# A minibinder against a NUDIX domain-containing protein

The target, a NUDIX domain-containing protein from Acidimicrobiales: MASDGAKSSKKGHKKAAQAPAAQITAKARRRHVERGRYSRAPVDRAAGGVVCHDGAVLVVHRPRYDDWSLPKGHLNRGESWEEAALREVREETGVRCAITSAPYPVSYLIASGVPKLVLFYAMAPTKVPKRLAGDPREVDEVAWWDIADAVRALSYETEREACAALTISHLRRRSSAAG

The starting binder, 75 residues long: MSPLLREAFKKFIKVELPNFDDEDIEELIEFIVDKMKSEGVEITIDAFIRVFDATFPDDDDSDDDDDDDDEYRRR

Computed backbone of the complex, before any changes:
């Protein structure tokens, strides 16, 4: 009972998939070297959070830019993206959190032409403080906005998108009413 | 791997290697992820970046002190 005739492993002479991957890495490295003077120009790295609690999202007002935005900030040397996100949320809002998602990436150019990459994580507070307190050097107001308000009224389109993407699981929790 | 994580990998590479076309980006992701899998490393953004930095080990930029999120970001 030899039912292994499906070994139509014909065309086994296609081992190129492994070699191309190895060669593309050498090729990619060579392109990077040839373009190095402009392809790895300074890049800002920052991380932050979409902190959800009771259908609301934690937002901050920054007087320097007169904006309402998600809490975020630069990575410290040697810091992981998740460590930076949690630290910046705590520093700017006073809220300690746990990360609940893979990150949502945002990129843009700042005024100097330098590219910036921000990773936003969905978060849940581990403790909700009675009063929200920002770091007064950066933030003069911290607030909870309903998710819908944050998705519409955060100052930056990319952060409205991050907020929408990272709050979708809140909406799905209602659909498991049987549980 | 989640679609969110794959998007993070793509955006990271686009920022760090802006002249890579989409095909090169996808192949680089595949290479890095395959390497992570072969080493038994969890597929996370931190591990991905670590492998990327080892592949392109040239880093000479210094961080600016304050965050420069200025008002020119598209509102």
């Amino acid at each position: 009972m030899a039912s292994d005739g499906a070994k139509s492993s014909k065309k086994g002479h296609k081992k190129a998939a492994q070699a191309p991957a190895a060669q593309i890495t050498a090729k990619a490295r060579r392109r990077h070297v040839e373009r190095g003077r402009y392809s790895r120009a300074p890049v800002d790295r920052a991380a932050g959070g979409v902190v959800c609690h009771d259908g609301a999202v934690l937002v901050v007002h920054r007087p320097r830019y007169d904006d309402w935005s998600l809490p975020k900030g630069h990575l410290n040397r040697g810091e992981s993206w998740e460590e930076a996100a949690l630290r910046e949320v705590r520093e700017e809002t006073g809220v300690r959190c746990a990360i609940t998602s893979a990150p949502y990436p945002v990129s843009y150019l700042i005024a100097s032409g330098v590219p910036k990459l921000v990773l936003f994580y969905a978060m849940a507070p581990t403790k909700v403080p009675k009063r929200l307190a920002g770091d007064p050097r950066e933030v003069d107001e911290v607030a909870w906005w309903d998710i819908a308000d944050a998705v519409r009224a955060l100052s930056y389109e990319t952060e409205r998108e991050a907020c929408a993407a990272l709050t979708i699981s809140h909406l799905r929790r209602r659909s498991s009413a049987a549980g | 791997m989640s679609p969110l994580l794959r998007e993070a990998f793509k955006k990271f590479i686009k920022v760090e290697l802006p002249n890579f076309d989409d095909e090169d980006i996808e192949e680089l992701i595949e290479f890095i992820v395959d390497k992570m899998k072969s080493e038994g490393v969890e597929i996370t953004i931190d591990a991905f970046i670590r492998v990327f930095d080892a592949t392109f080990p040239d880093d000479d930029d210094s961080d600016d002190d304050d965050d420069d999120d200025d008002e020119y970001r598209r509102r």

The site mixes nonpolar and charged surface. The binder's helix 1 lies across the target's V43, P105, P115 and L117, while helix 3 meets the target's W81, P103 and L119. Both helices approach the target's R40, and a long, largely acidic tail reaches toward its Y65 and Y156.

All structures here are predicted, and every verdict on binding is computed from them, not measured. Each mutant is built on the template, meaning the best design so far, and compared with it.

## The R40 loop, helix 1 and the tail

We begin with E16N. The binder's E16, on helix 1, forms salt bridges with the target's R40 and R45. With this change, predicted binding improves, and the mutant becomes the template. The binder shifts, and N16 hydrogen-bonds to the target's R40, rests against V43 and pairs backbone to backbone with A41. The shorter, neutral side chain probably lets the two main chains approach, which may be worth more than exposed salt bridges.

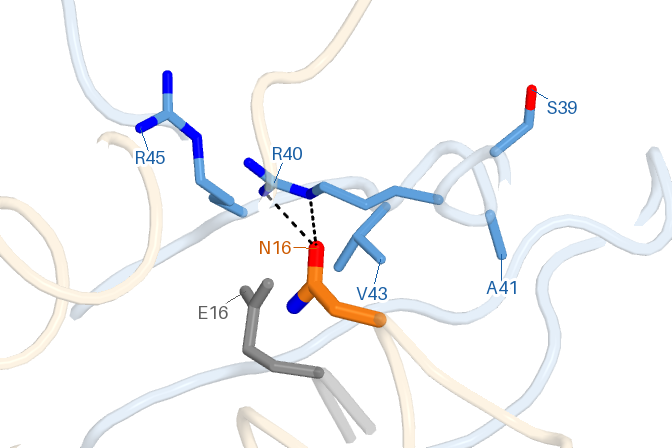
E16N beside the target's R40, A41, V43 and R45, with the old side chain gray, the new one orange and target residues blue. These views use one predicted model apiece and draw its polar contacts as dashes; some don't hold up in repeat predictions, and the text doesn't count them.

In D53N+R75Q, the binder's D53 on helix 3 starts out salt-bridged to the target's R40, while R75 ends the tail against the target's Y156 and hydrogen-bonds to Y65 and R160. The template is predicted to remain the better binder. In a shifted pose, N53 keeps a neutral hydrogen bond to R40 and Q75 finds no lasting partner. Losing the charge pair is a plausible cost, but this mutant cannot separate the two changes.

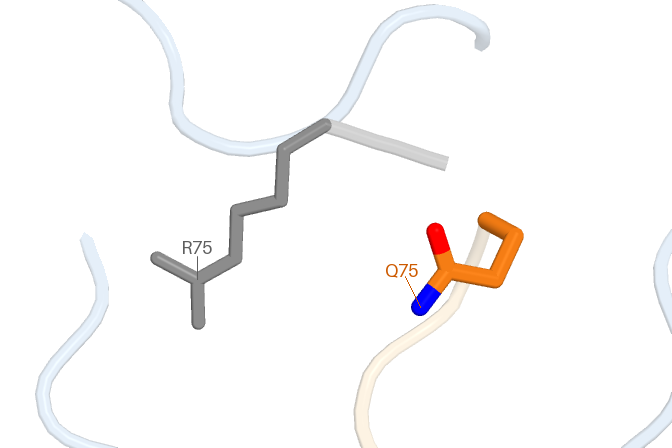
R75Q, with the old binder superposed on the new pose and no target residue near enough to draw.

F52M+Y72Q replaces two binder aromatics: F52 on helix 3, which lies against the target's R40, and Y72 in the tail, which covers the target's L109, I110 and A111. In short, the prediction is much worse binding, and we keep the template. The model no longer places the binder reliably, so there are no new contacts to read. Flexible side chains may be poor substitutes for these flat rings, though either loss could be responsible.

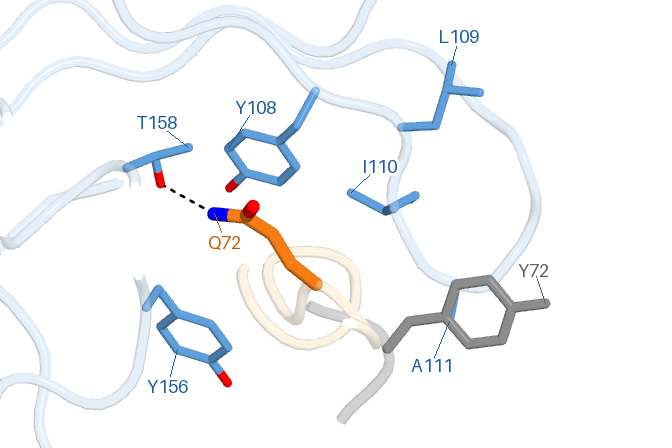
Y72Q near the target's Y108, L109, I110 and A111.

L4V alters the start of helix 1, where the binder's L4 sits against the target's A102 and Y104. With valine, predicted binding weakens sharply, and the change is dropped. No dependable pose emerges. Valine is shorter and branches next to the backbone, so it probably cannot reach this patch, and it also suits a helix less well.

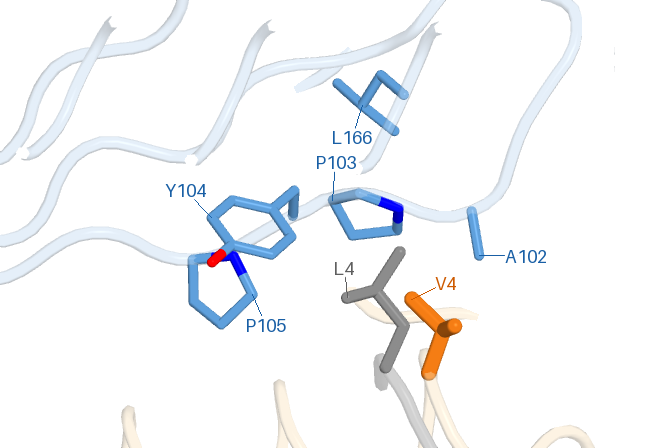
L4V facing the target's A102, P103, Y104 and P105.

N16M+P18I falls where helix 1 turns into a loop. The binder's N16 bonds to the target's R40 and A41, and P18 also leans on A41. The template is expected to outperform this mutant by a wide margin, and it stays. The binder's placement becomes uncertain. Methionine lacks asparagine's hydrogen-bonding amide, and isoleucine lacks proline's hold on the backbone, so either could undo the fit.

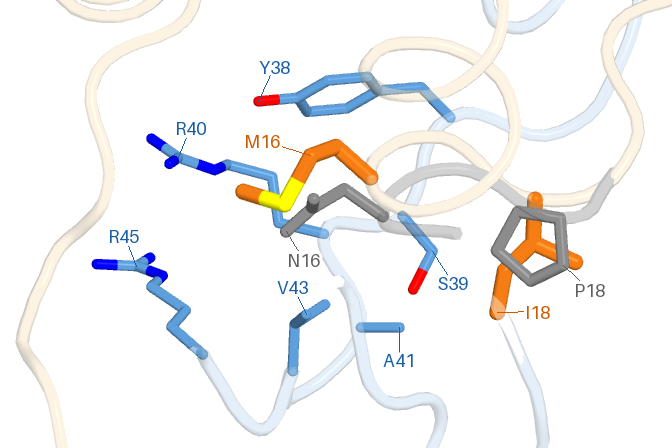
N16M+P18I along the target's S39, R40, A41 and V43.

R74E+R75Q replaces the binder's last two arginines. R74 only grazes the target's Y156 and E157, while R75 engages Y65, Y156 and R160. The forecast is worse binding, so neither change is kept. E74 does contact Y156 and hydrogen-bonds to the backbone of E157 and T158, but Q75 lets go, and as the pose shifts the binder's L4, L5 and I45 each lose a nonpolar contact. Making an acidic tail more negative beside a target glutamate may contribute.

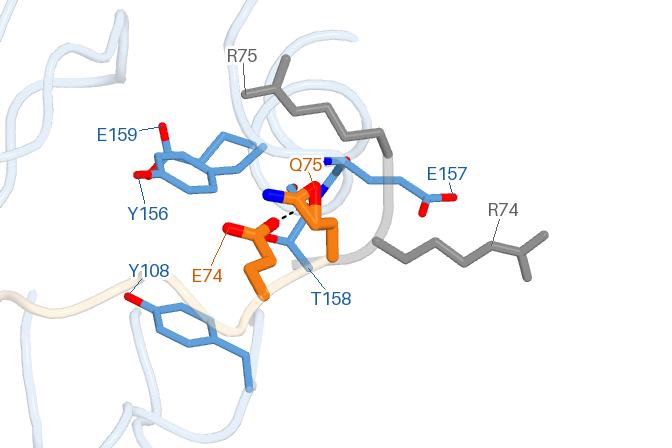
R74E+R75Q near the target's Y156, E157 and T158, with the old binder superposed on the new pose.

## Helix 3 and the target's W81

I49V trims a methyl group from the binder's I49, which rests on the target's W81. With it, modelled binding improves, and this is the new template. The pose adjusts, leaving V49 only brushing the target's R45 and W81. The contacts do not explain the gain, although isoleucine may have fitted awkwardly in this partly polar spot.

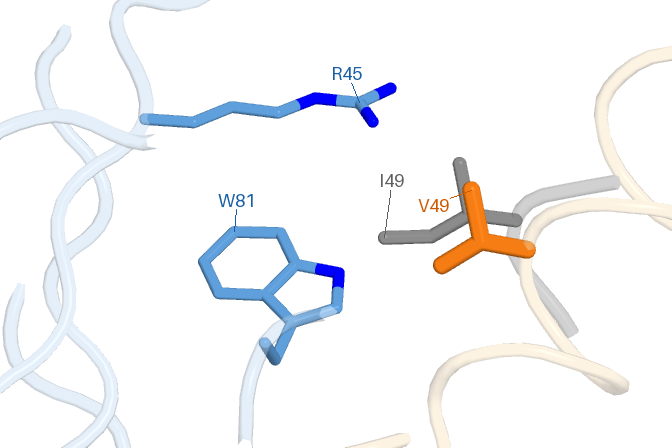
I49V beside the target's R45 and W81.

D46N+D61Y pairs a helix 3 change with one in the tail. The binder's D46 touches the target's S80 and W81, hydrogen-bonding to the latter's backbone, while D61 skims P42. This mutant is predicted to outperform the template, and both changes carry forward. N46 keeps the backbone bond and adds one to the target's E82, whereas Y61 still only skims P42. An amide can donate a hydrogen bond to a glutamate that aspartate would repel, an attractive explanation, though D46N is not tested alone.

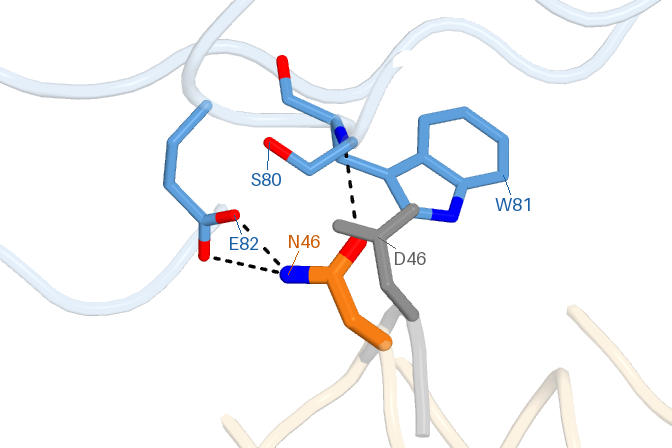
D46N next to the target's S80, W81 and E82.

## The binder's loops and helix 2

N19K+E30K adds positive charge. The binder's N19, in the loop after helix 1, lightly touches the target's H32, R37 and S39, and E30 on helix 2 has no regular partner. Binding is predicted to be about the same, and the template stands. K19 just reaches the target's R35 and S39, and K30 stays free. Both probably remain exposed enough for water to soften the change in charge.

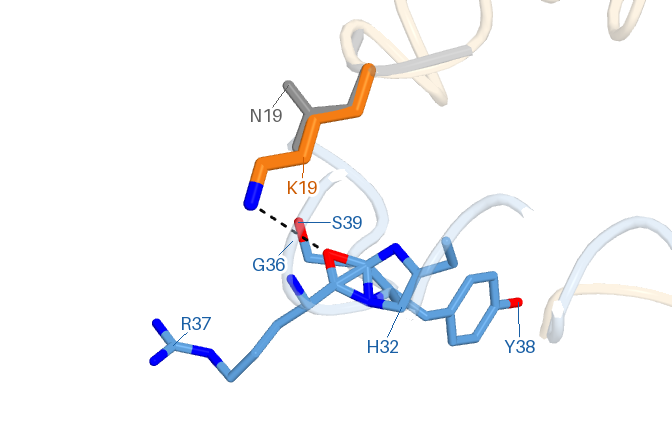
N19K near the target's H32, R37 and S39.

R74Q returns to the tail, where the binder's R74 now holds the target's E157 through both a salt bridge and a main-chain hydrogen bond. With glutamine, predicted binding holds steady, and the template is unchanged. The main-chain bond survives while the salt bridge goes, suggesting that this charge pair adds little.

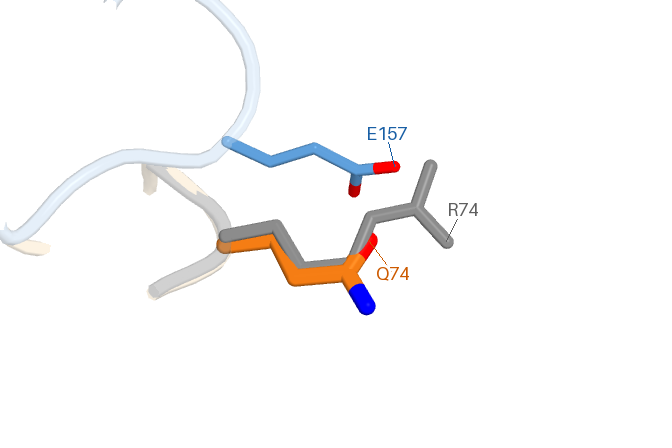
R74Q beside the target's E157.

D67E lengthens a tail residue whose backbone hydrogen-bonds to the target's Y65. The mutant is expected simply to match the template, which we retain. The binder's E67 loses that bond and lies near the target's E138, a like charge. A mobile tail can presumably absorb such a mismatch.

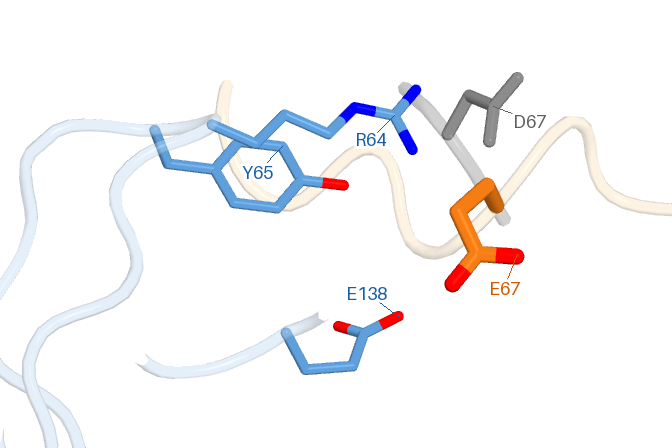
D67E near the target's R64, Y65 and E138.

## The sheet face and the tail

In I45M+D68S, the binder's I45 on helix 3 nestles among the target's W81, P103 and L119, while D68 in the tail hardly reaches Y65. The computed verdict is far worse binding, and the pair is discarded. M45 keeps W81 and L119 but loses P103, and the binder's neighbouring N46 loses its bond to the W81 backbone. S68 remains marginal. I suspect methionine seats helix 3 less well than the branched isoleucine, but D68S cannot be excluded.

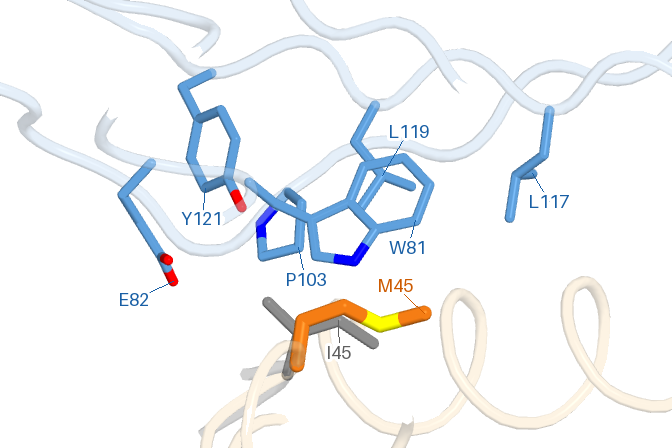
I45M among the target's W81, P103, L117 and L119.

Now R75Q comes alone, replacing a binder arginine that hydrogen-bonds to the target's Y65 backbone and to Y156, on which it also rests. With this change, modelled binding holds steady, and the template stays. Q75 has no persistent contact, so those interactions appear dispensable. That points toward D53N and R74E in the earlier pairs, although those were built on a different template and the changes may have acted together.

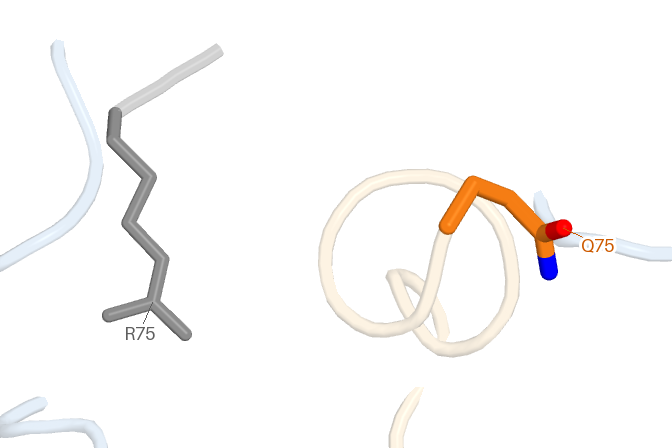
R75Q with the old binder overlaid on the new pose, where no target residue lies close enough to show.

L4M+V49E touches helices 1 and 3. The binder's L4 lies on the target's A102, P103 and Y104, and V49 is in slight contact with R45 and W81. The mutant is predicted to beat the template and takes its place. M4 keeps all three partners and extends to the target's L166, while E49 forms a salt bridge with R45 and a hydrogen bond to W81. Greater reach at position 4 fits the valine result, and a carboxylate suits both arginine and the indole NH. Either change, or both, could supply the gain.

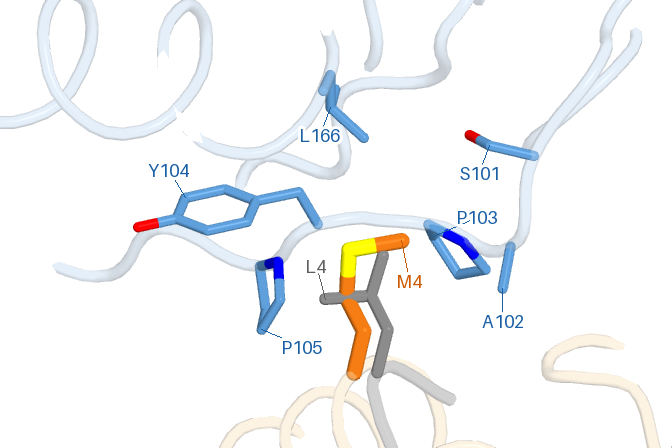
L4M against the target's A102, P103, Y104 and L166.

D66S+R75K alters the binder's D66, which has no stable partner, and R75, which bonds to the target's Y65 backbone and rests on Y156. The prediction is essentially no change, so we keep the template. S66 grazes the target's D44 and I110, while K75 stays on Y156 without the hydrogen bond. Again, the tail's last residue seems tolerant.

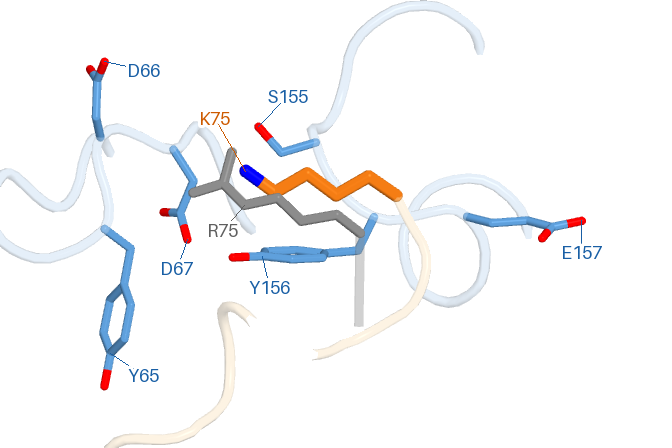
R75K near the target's Y65, S155 and Y156.

## The target's N-terminal helix

F31M replaces a ring on the binder's helix 2 that touches the target's T25. With methionine, predicted binding stays level, and the change is not adopted. M31 makes no lasting contact, while the binder's D24 picks up the target's H32. The ring's contact is probably peripheral.

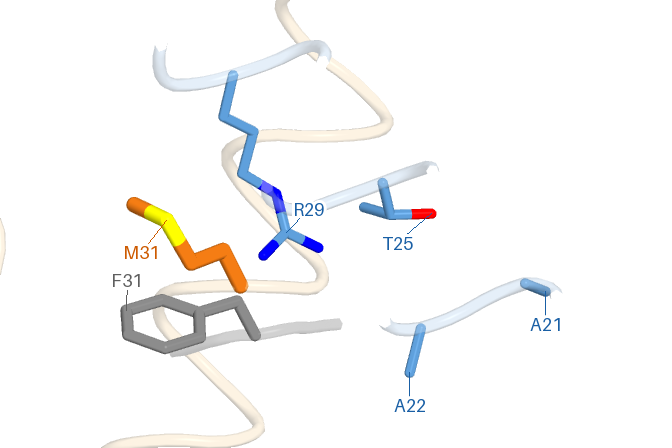
F31M facing the target's A21, A22, T25 and R29.

F31L+F56W changes that same ring along with the binder's F56, which follows helix 3, lies against the target's R29 and Y38, and bonds through its backbone to R40. The mutant is expected to match the template, which remains in place. L31 loses T25, while W56 keeps the backbone bond and now rests on R40 itself. The larger ring seems to trade one surface for another.

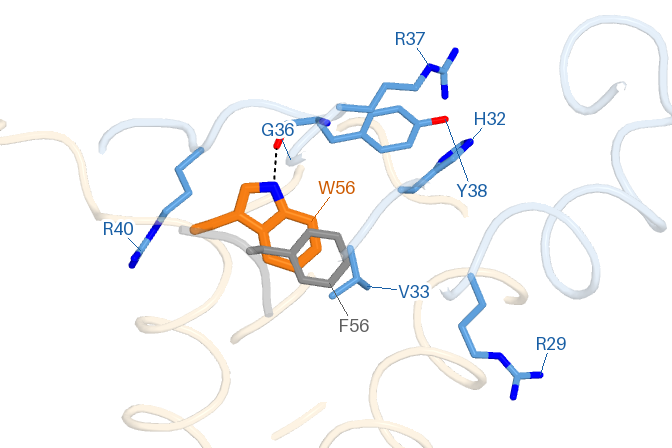
F56W among the target's R29, Y38 and R40.

## What this target wants

The best design is the L4M+V49E mutant, which differs from the start by L4M+E16N+D46N+I49E+D61Y. It has a confidently modelled interface and is predicted to bind far better than the starting binder.

Its sequence: MSPMLREAFKKFIKVNLPNFDDEDIEELIEFIVDKMKSEGVEITINAFERVFDATFPDDDYSDDDDDDDDEYRRR

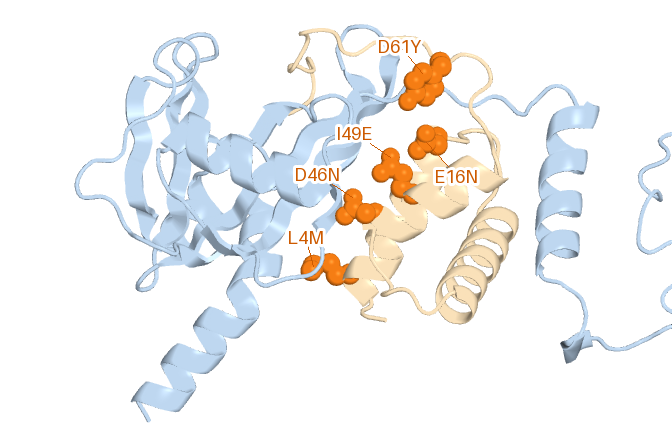
The final complex, with the target pale blue, the binder pale orange and side chains that differ from the start as orange spheres.

The predictions favor a nonpolar face on helix 1. Binder position 4 wants a long side chain, leucine or methionine, against the target's A102 to Y104. The binder's A8, F12 and V15 continue that face over P105, L117 and V43, though they are never varied. At position 16, asparagine is preferred to glutamate, probably because it lets the backbone pair with the target's A41.

On helix 3, the favored arrangement is binder I45 against the target's W81, P103 and L119, an amide at 46 beside E82, a carboxylate at 49 for R45 and W81, and F52 and D53 on R40. Most of that evidence comes from paired changes, so the individual assignments are tentative.

Avoid valine at binder position 4, and be wary of replacing N16 with P18, F52 with Y72, or I45 with D68, since each pair of changes tried there sharply lowers predicted binding. Neutralizing D53 or making position 74 acidic is also suspect. Binder positions 19, 30, 31, 56, 66, 67 and 75 tolerate the substitutions tried, but show no predicted gain.